The target is a CN hydrolase domain-containing protein from Sordariomycetes.

Target sequence: MAADNKVYLIGGSIPEFNPQTKKHYNTSLIFDPAGNLLATYRKAHLFDVDIPGRVTYYESEYLDSGNKLGLIDLPDYGKVAVAICYDIRFPELATIATRKGAFALIYPSAFPIATGSIHWRLLAQARALDNQLYVALCGPARDTRGTLVAWGHSLVVDPMAQVVVEAEEKEAIVEWELDPDEITSTRKSIPVSGQRRFDIYPDVSAGAIQFEDSKLEEP

Starting minibinder sequence: RRRYRIEVRPFSDDDDDDEEDEIFDAPYRRYFASYRDFLRGRGGDDDDDDDVARAMSYLVVLRPRRR

Here is the predicted structure of the unmutated complex.
Amino acid sequence: MAADNKVYLIGGSIPEFNPQTKKHYNTSLIFDPAGNLLATYRKAHLFDVDIPGRVTYYESEYLDSGNKLGLIDLPDYGKVAVAICYDIRFPELATIATRKGAFALIYPSAFPIATGSIHWRLLAQARALDNQLYVALCGPARDTRGTLVAWGHSLVVDPMAQVVVEAEEKEAIVEWELDPDEITSTRKSIPVSGQRRFDIYPDVSAGAIQFEDSKLEEP
Amino acid sequence: RRRYRIEVRPFSDDDDDDEEDEIFDAPYRRYFASYRDFLRGRGGDDDDDDDVARAMSYLVVLRPRRR
């Protein structure tokens, strides 16, 4: 029956323990239409913040960071990239995924109301604008009885950075058709991908650990 | 290139999902089991069903477009 639905499913995220390395991760699971595990993604950028008078939280005290790109090949359709929550604040991850051929960036995420109200939509629009592709942010419906009161407002952004559908804070289903012609048209009109000056951009990192896949270029 | 319909599903982990019967009866049950199988191989402790329910409370579904 799951194969008859012919859907790919990207869940939120779960705690994962690796008994061989003793490491703990924040992990999103991706399933194919048959219900088999197709891929996993381990959150690469942990939420470590210290904002005086507001919030102090160090996710890295409890979890280890991932070091792989969440790029998923959907046969006959193209590639999508999965990242988690705080990862959206890092445009480098989105740009690498886009250069590797993703047509959509999908962020299972739960922002608190304080930052969700000002950054949730802004970040999604920025990632879509920079990369001229679809971006989806999906968070749980707001439950005021939990320890994290989520912003909600799950949304889809198109390649022109328009928010084409947005839920409010309650349970919902929001739908949009991901159209490769919209991507192609946008990139033809404003062809930033071919105008980047990698000949003059310096390496902006020093001593950084790269993704485990050292071959980051696209054909 | 084929198109996808993306469905973004911000639900609570409460089991009252009467409006989702067409999509979630069969595939939810299989995906829920696949989550639990993954956790068994990863030394899952505490209440694995709560972790799965929470993860499945915010889903993205990619449905290939049909003709």

All structures and effects described here are computed by a structural model, and are plausible predictions that no measurement has verified.

## Variant 1: F11->L/Y31->I

In the starting design, the first reference, binder loop residue F11 lies against target E171 and I173. Helical Y31 touches target L9, F31 and G35 and hydrogen-bonds to the backbone of V7 and D32. With both mutations, predicted affinity is higher, and this variant becomes the reference. Binder L11 forms a backbone hydrogen bond with target A141, while I31 keeps the tyrosine's packing partners without its hydrogen bonds. A compact aliphatic residue may suit this greasy patch, though either mutation could account for the gain.

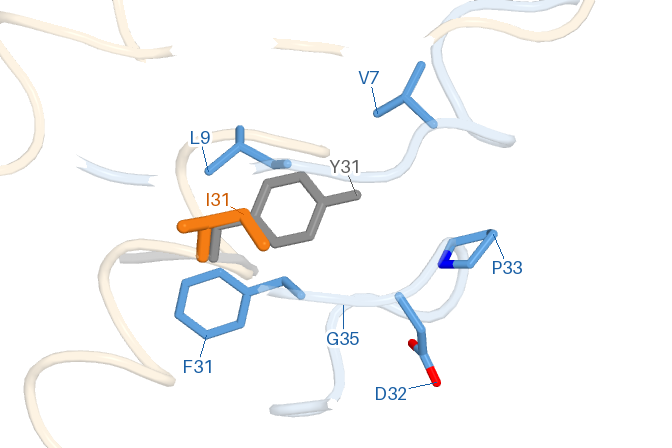
Y31->I near target V7, L9, F31, D32 and G35, with the old side chain in gray, the new one in orange and target residues in blue. Throughout, dashed lines are the polar contacts of just the one model drawn; the description keeps to bonds found in a majority of the models.

## Variant 2: F38->W/A55->D

Binder F38 rests on target I14, E16, L29, L37 and T40, and A55 sits against target G12, sharing a backbone hydrogen bond. The variant is far inferior by the score. The model cannot place it with confidence, so its contacts are unknown. The larger ring may crowd its site, or the aspartate may bury a charge against the target backbone.

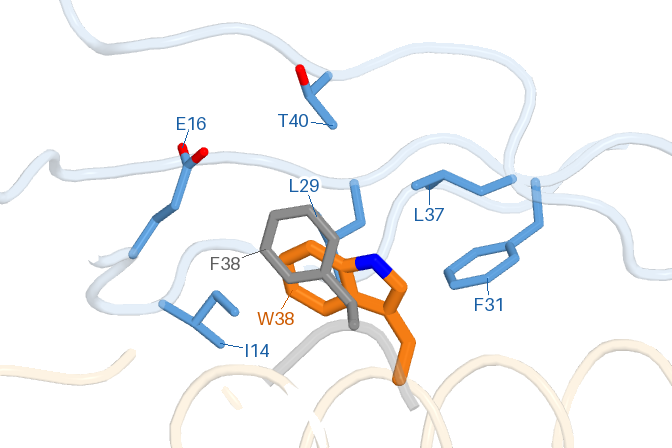
F38->W with target I14, E16, L29, F31, L37 and T40.

## Variant 3: R3->Y/Y58->N/V60->I

Binder R3 forms salt bridges with target D179 and D181. On the binder's second strand, Y58 covers target G12, P108, S109 and C138 through P140, and V60 touches I10, I106 and C138. Predicted affinity falls. Y3 only leans on target E177, N58 keeps the G12 backbone bond but covers less surface, and I60 adds P108. Losing the charge pairing and the broad ring probably outweighs that addition.

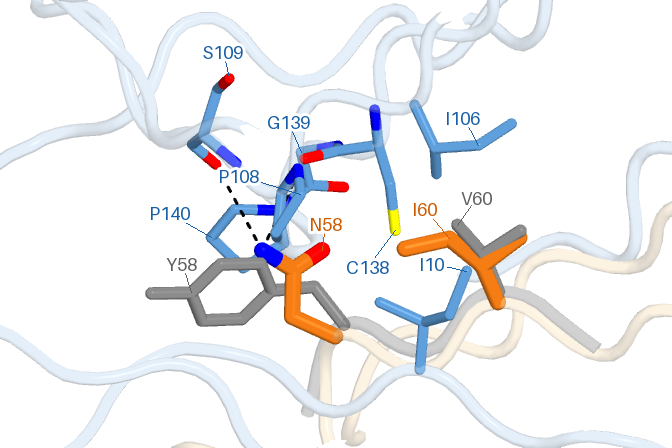
Y58->N/V60->I among target I10, I106, P108, S109, C138 and P140.

## Variant 4: E7->I/V60->I

Binder E7, on the first strand, lies close to the like charge of target E175, and V60 meets target I10, I106 and C138. This pair is inferior to the reference by the score. I7 rests against E175 and I60 again reaches P108, but the binder shifts and its R3 loses the salt bridge to target D181. Extra bulk at position 60 may displace the strand, although neither mutation is tested alone.

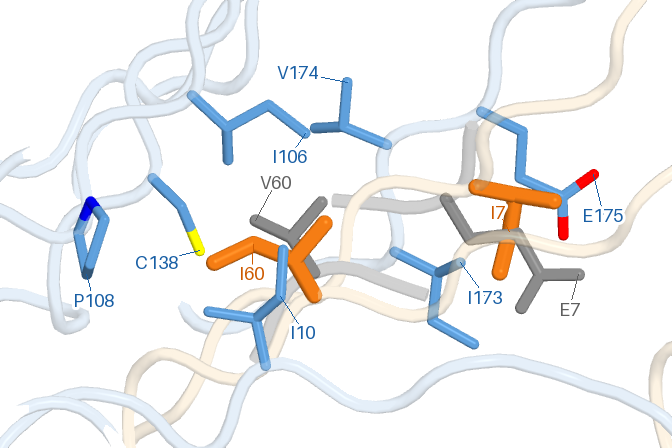
E7->I/V60->I beside target I10, I106, P108, C138 and E175.

## Variant 5: P10->A

Binder P10 ends the first strand, touching target S154 and A172 and making a backbone hydrogen bond with A172. Alanine gives higher predicted affinity and joins L11 and I31 in the reference. Only the backbone bond remains at this position. Elsewhere, binder V8 gains contact with target V174 and R65 pairs with E177, while I6 loses some packing. A small residue free of the proline ring may let the strand settle more comfortably.

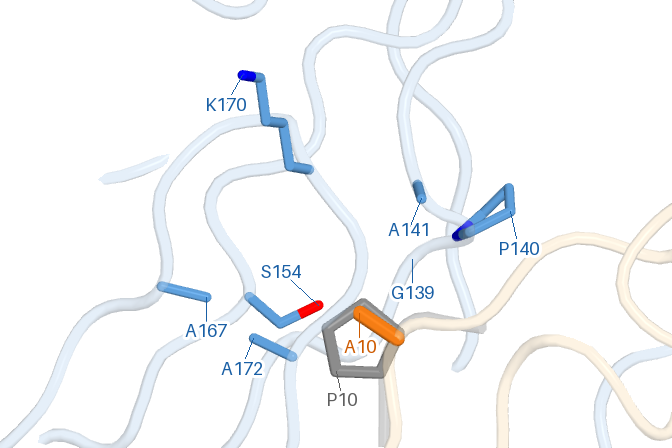
P10->A near target P140, A141, S154 and A172.

## Variant 6: E7->T/F38->Y/R42->H

Binder E7 still faces target E175, and F38 lies on I14, E16, L29, L37 and T40. Binder R42 forms a salt bridge with target E16 and also contacts F17. The variant is superior by the score, and all three mutations enter the reference. T7 hydrogen-bonds to E175, Y38 sits on target L29, F31 and L37, and H42 has no persistent contact. Trading repulsion for a hydrogen bond is a plausible benefit, but the contributions cannot be separated.

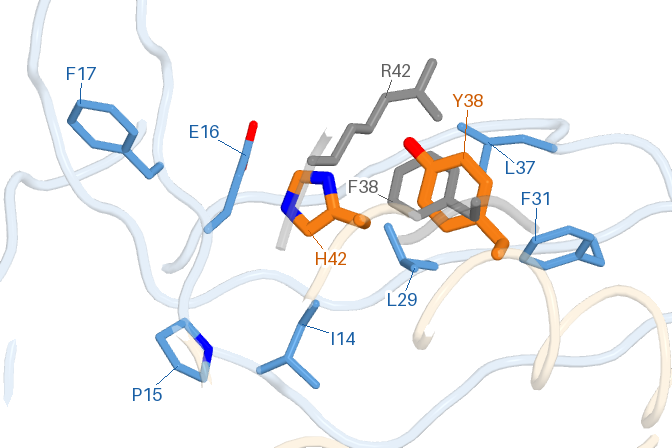
F38->Y/R42->H near target E16, F17, L29, F31 and L37, with the old binder laid onto the new pose.

## Variant 7: Y4->W/S12->R/D46->R

Binder Y4 lies against target L74 and Y77 and hydrogen-bonds to the backbone of P75 and L178. In the loops, S12 hydrogen-bonds to target E171, and D46 has no lasting contact. Predicted affinity is lower. W4 additionally reaches target Y8 and F103 but drops the P75 bond. R12 keeps only the backbone bond to E171 and approaches the positive target R145, while R46 stays free. The lost bonds and the repulsion could both contribute.

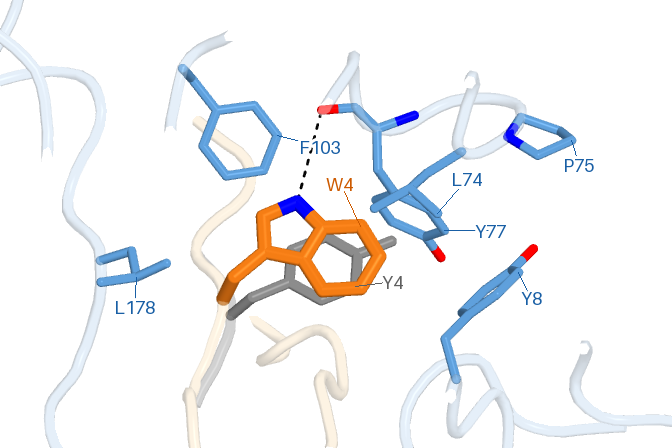
Y4->W with target Y8, L74, P75, Y77, F103 and L178.

## Variant 8: Y4->W/R9->S

The same change to binder Y4, beside target L74, P75 and Y77, is paired with one at R9, which only grazes target C138, A172 and I173. By the score, the result is inferior. S9 is just as peripheral. W4 again lacks the P75 bond, and binder R1 and R2 lose their hydrogen bonds to target Y77 and D76, suggesting that the larger ring unsettles the binder's N-terminus.

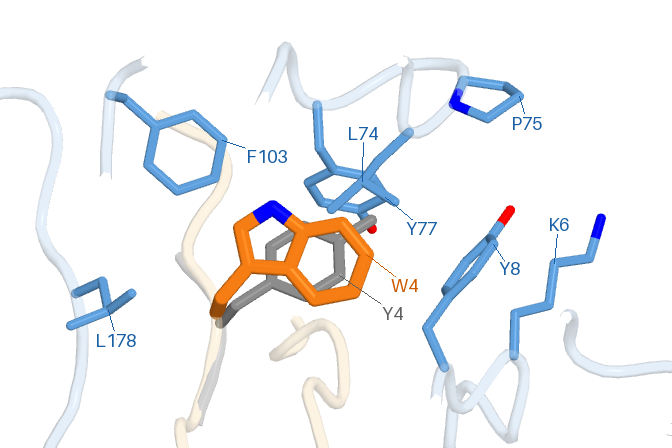
Y4->W amid target K6, Y8, L74, P75, Y77 and F103.

## Variant 9: A10->Q/S12->T/L59->Y

Binder A10 makes only its backbone bond with target A172, S12 bonds to E171, and L59 touches L9 and G11. Together the mutations lower predicted affinity. Q10 reaches target P140 and A141 and hydrogen-bonds to H153, S154, E168 and K170, while T12 and Y59 keep their predecessors' partners. These contacts do not explain the decline, though burying a polar amide may cost more than its bonds return.

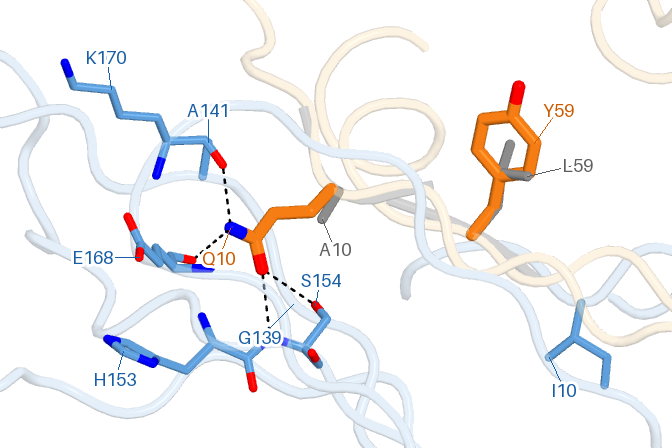
A10->Q/L59->Y near target I10, A141, H153, S154, E168 and K170.

## Variant 10: Y4->W/R9->S/S12->R

This variant replaces binder Y4 at target L74, P75 and Y77, the marginal R9 near I173, and S12 at E171. It is inferior by the score. S9 remains marginal, W4 gives up the P75 bond, and R12 lies near target R145. Binder R1 and R2 again lose their hydrogen bonds, so positions 4 and 12 are the likelier causes.

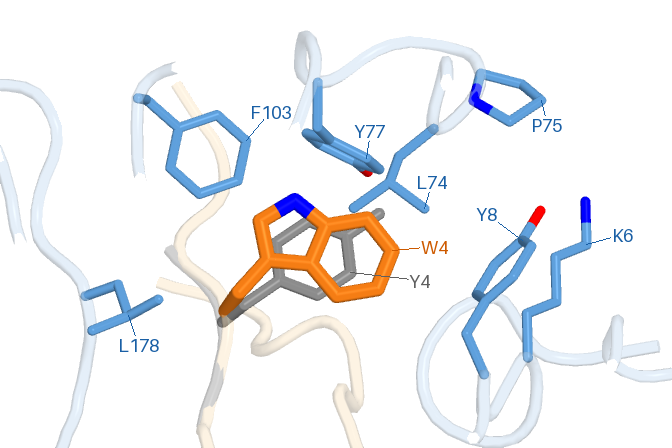
Y4->W surrounded by target Y8, L74, P75, Y77, F103 and L178.

## Variant 11: Y4->W/S12->R

Here only binder Y4 and S12 change, the former bonded to target P75 and L178 and the latter to E171. Predicted affinity is much lower. W4 spreads onto target Y8 and F103 without the P75 bond, and R12 touches D143 and E171 close to R145. The same liabilities probably apply, but the contacts do not show why the drop exceeds those in variants 7 and 10.

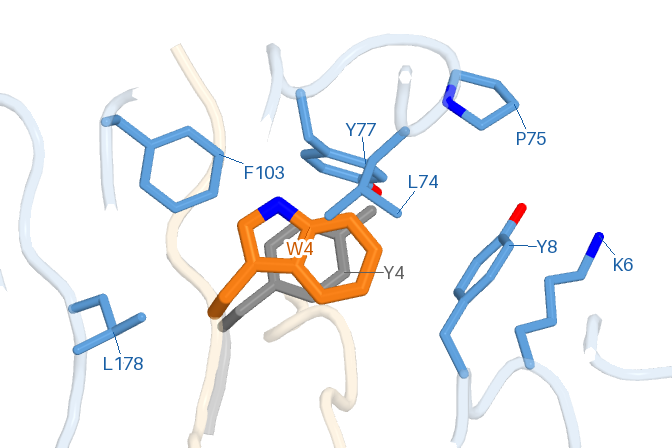
Y4->W against target Y8, L74, P75, Y77 and F103.

## Variant 12: P64->K

Binder P64 closes the second strand and touches target K6. Lysine here proves inferior by the score. K64 forms a salt bridge with target D76, but binder R3, F24 and P27 lose packing against target E177, I173 and V7, respectively. Proline's rigidity may be worth more than a salt bridge at the edge of the interface.

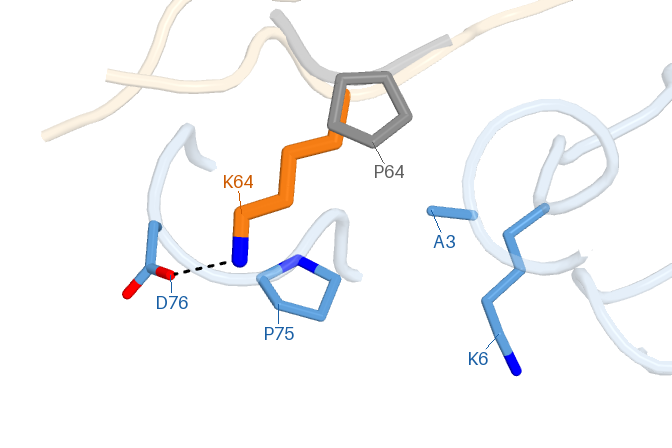
P64->K near target A3, K6, P75 and D76.

## Variant 13: S12->R/E22->R

Binder S12 hydrogen-bonds to target E171, whereas E22, in the first helix, has no stable partner on the target. The two arginines leave predicted affinity lower. R22 merely brushes E171. R12 again sits near target R145, and binder D14 loses its salt bridge to that residue. With Y4 intact, this suggests that arginine at position 12 carries its own cost, although R22 may share responsibility.

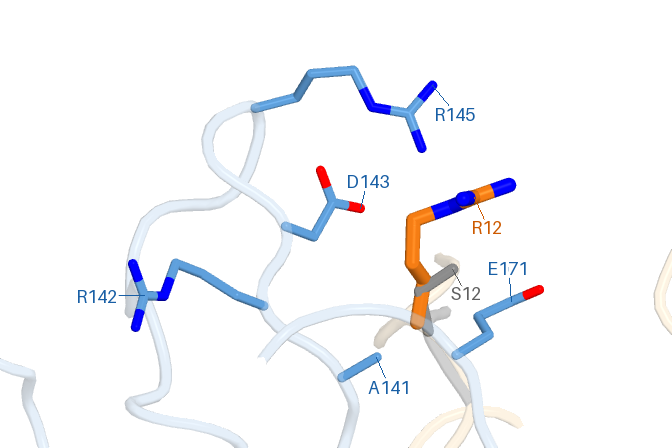
S12->R beside target A141, R142, D143, R145 and E171.

## Variant 14: Y4->W

The mutation of binder Y4, which touches target L74 and Y77 and bonds to P75 and L178, now stands alone. The variant is markedly inferior by the score. W4 covers more hydrophobic surface, including target Y8 and F103, but the P75 bond disappears, as do the contacts of binder R1 with target Y77 and F103 and the backbone bond of R2 with D76. Tryptophan is thus harmful by itself in the model, probably because tyrosine's size and hydroxyl help seat the N-terminus.

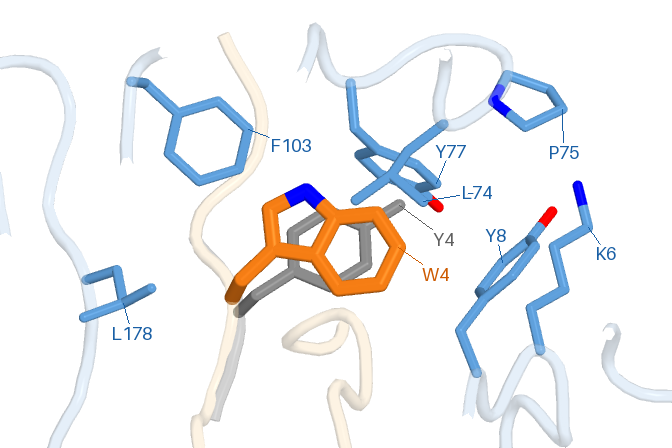
Y4->W with target K6, Y8, L74, P75, Y77, F103 and L178.

## Variant 15: R9->S/D46->R

Binder R9 skims target C138, A172 and I173, and D46 has no regular contact. Predicted affinity is essentially unchanged, and the reference is retained. S9 and R46 engage the target no more than the residues they replace, which probably explains the tolerance. The salt bridge from binder D14 to target R145 is lost here too, so it may matter little.

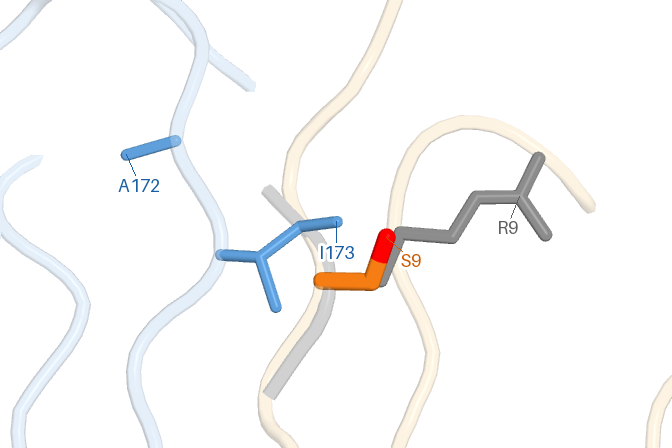
R9->S next to target A172 and I173.

## Variant 16: R3->H

Binder R3 lies along target E177 and D179, forming a salt bridge with E177. With histidine, predicted affinity is lower. H3 hydrogen-bonds to both acids and touches target P180, but the salt bridge is gone. This acidic patch appears to prefer a full positive charge, consistent with the tyrosine in variant 3.

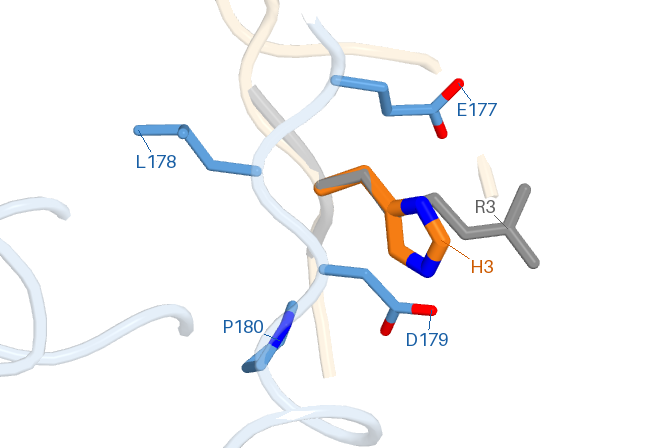
R3->H along target E177, L178, D179 and P180.

## Variant 17: Y4->H/L11->F/L62->T

Binder Y4 contacts target L74, P75, Y77 and L178, L11 contacts A141 and E171, and L62 lies against L74 and V80. The combination is far inferior by the score. H4 loses L74 and the P75 bond, T62 keeps only its backbone bond to target Y8, and the restored F11 adds I173. Putting smaller, polar residues on the hydrophobic surface around target L74 is the likely cost, though no mutation is isolated.

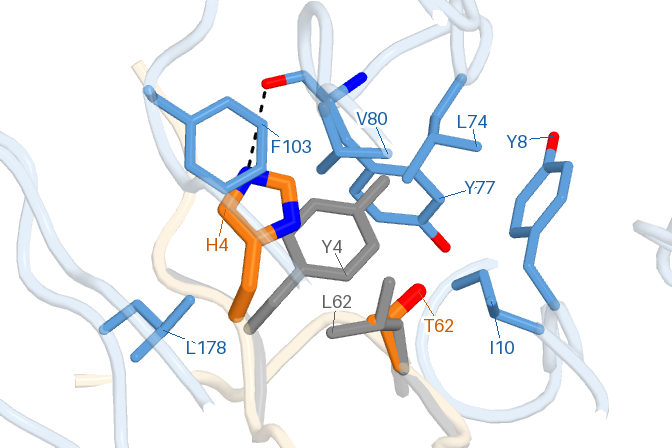
Y4->H/L62->T around target Y8, L74, Y77, V80, F103 and L178.

## Variant 18: I31->L

Binder I31 nestles against target V7, Y8, L9 and F31. Its isomer gives lower predicted affinity. L31 touches the same residues, but binder P27 loses target V7 and L59 loses G11. The contacts offer only a partial explanation, which is that isoleucine's branching may seat the helix better.

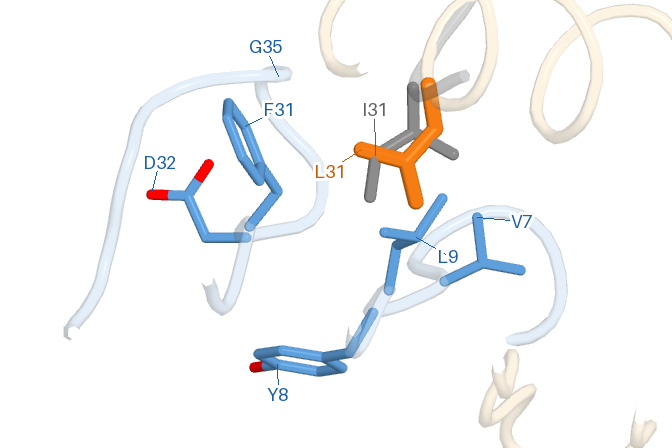
I31->L facing target V7, Y8, L9, F31, D32 and G35.

## The resulting design

The best design overall is variant 6, carrying E7->T/P10->A/F11->L/Y31->I/F38->Y/R42->H. Its predicted affinity is much higher than that of the starting design, and its interface is modelled with confidence.

Final sequence: RRRYRITVRALSDDDDDDEEDEIFDAPYRRIFASYRDYLRGHGGDDDDDDDVARAMSYLVVLRPRRR

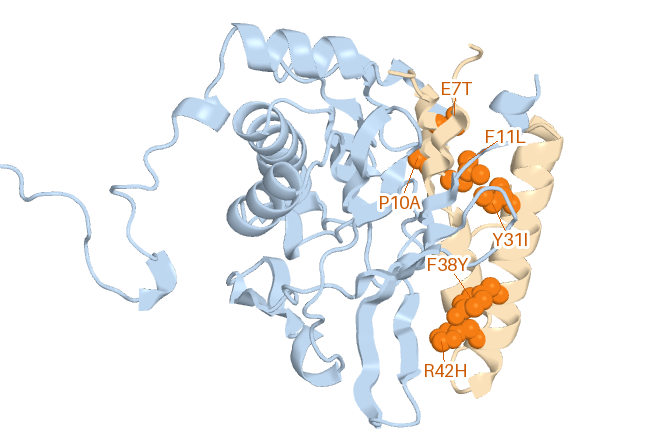
The whole final complex, with the target in pale blue, the binder in pale orange and side chains that differ from the start as orange spheres.

The predictions favor a binder that pairs two strands with the target backbone: binder positions 4, 6, 8 and 10 along target L178 to A172, and positions 58, 60 and 62 along G12 to Y8. A helix covers the adjoining hydrophobic surface, with binder I31, Y35 and Y38 over target L9, L29, F31 and L37.

The clearest preferences, from single mutations, are for arginine at binder position 3 beside the target's acids, tyrosine at 4, alanine at 10, isoleucine at 31 and proline at 64. Combined mutations more tentatively support a neutral hydrogen-bonding residue at 7, leucine at 11, serine at 12, a broad aromatic ring at 58, valine at 60 and leucine at 62. Positions 9 and 46 appear tolerant.

The model disfavors tryptophan at binder position 4 and the pair F38->W/A55->D, and probably also a positive charge near target R145 or small polar residues against target L74. Added contacts often accompany lower predicted affinity here, so the predictions favor side chains that fit without disturbing their neighbors.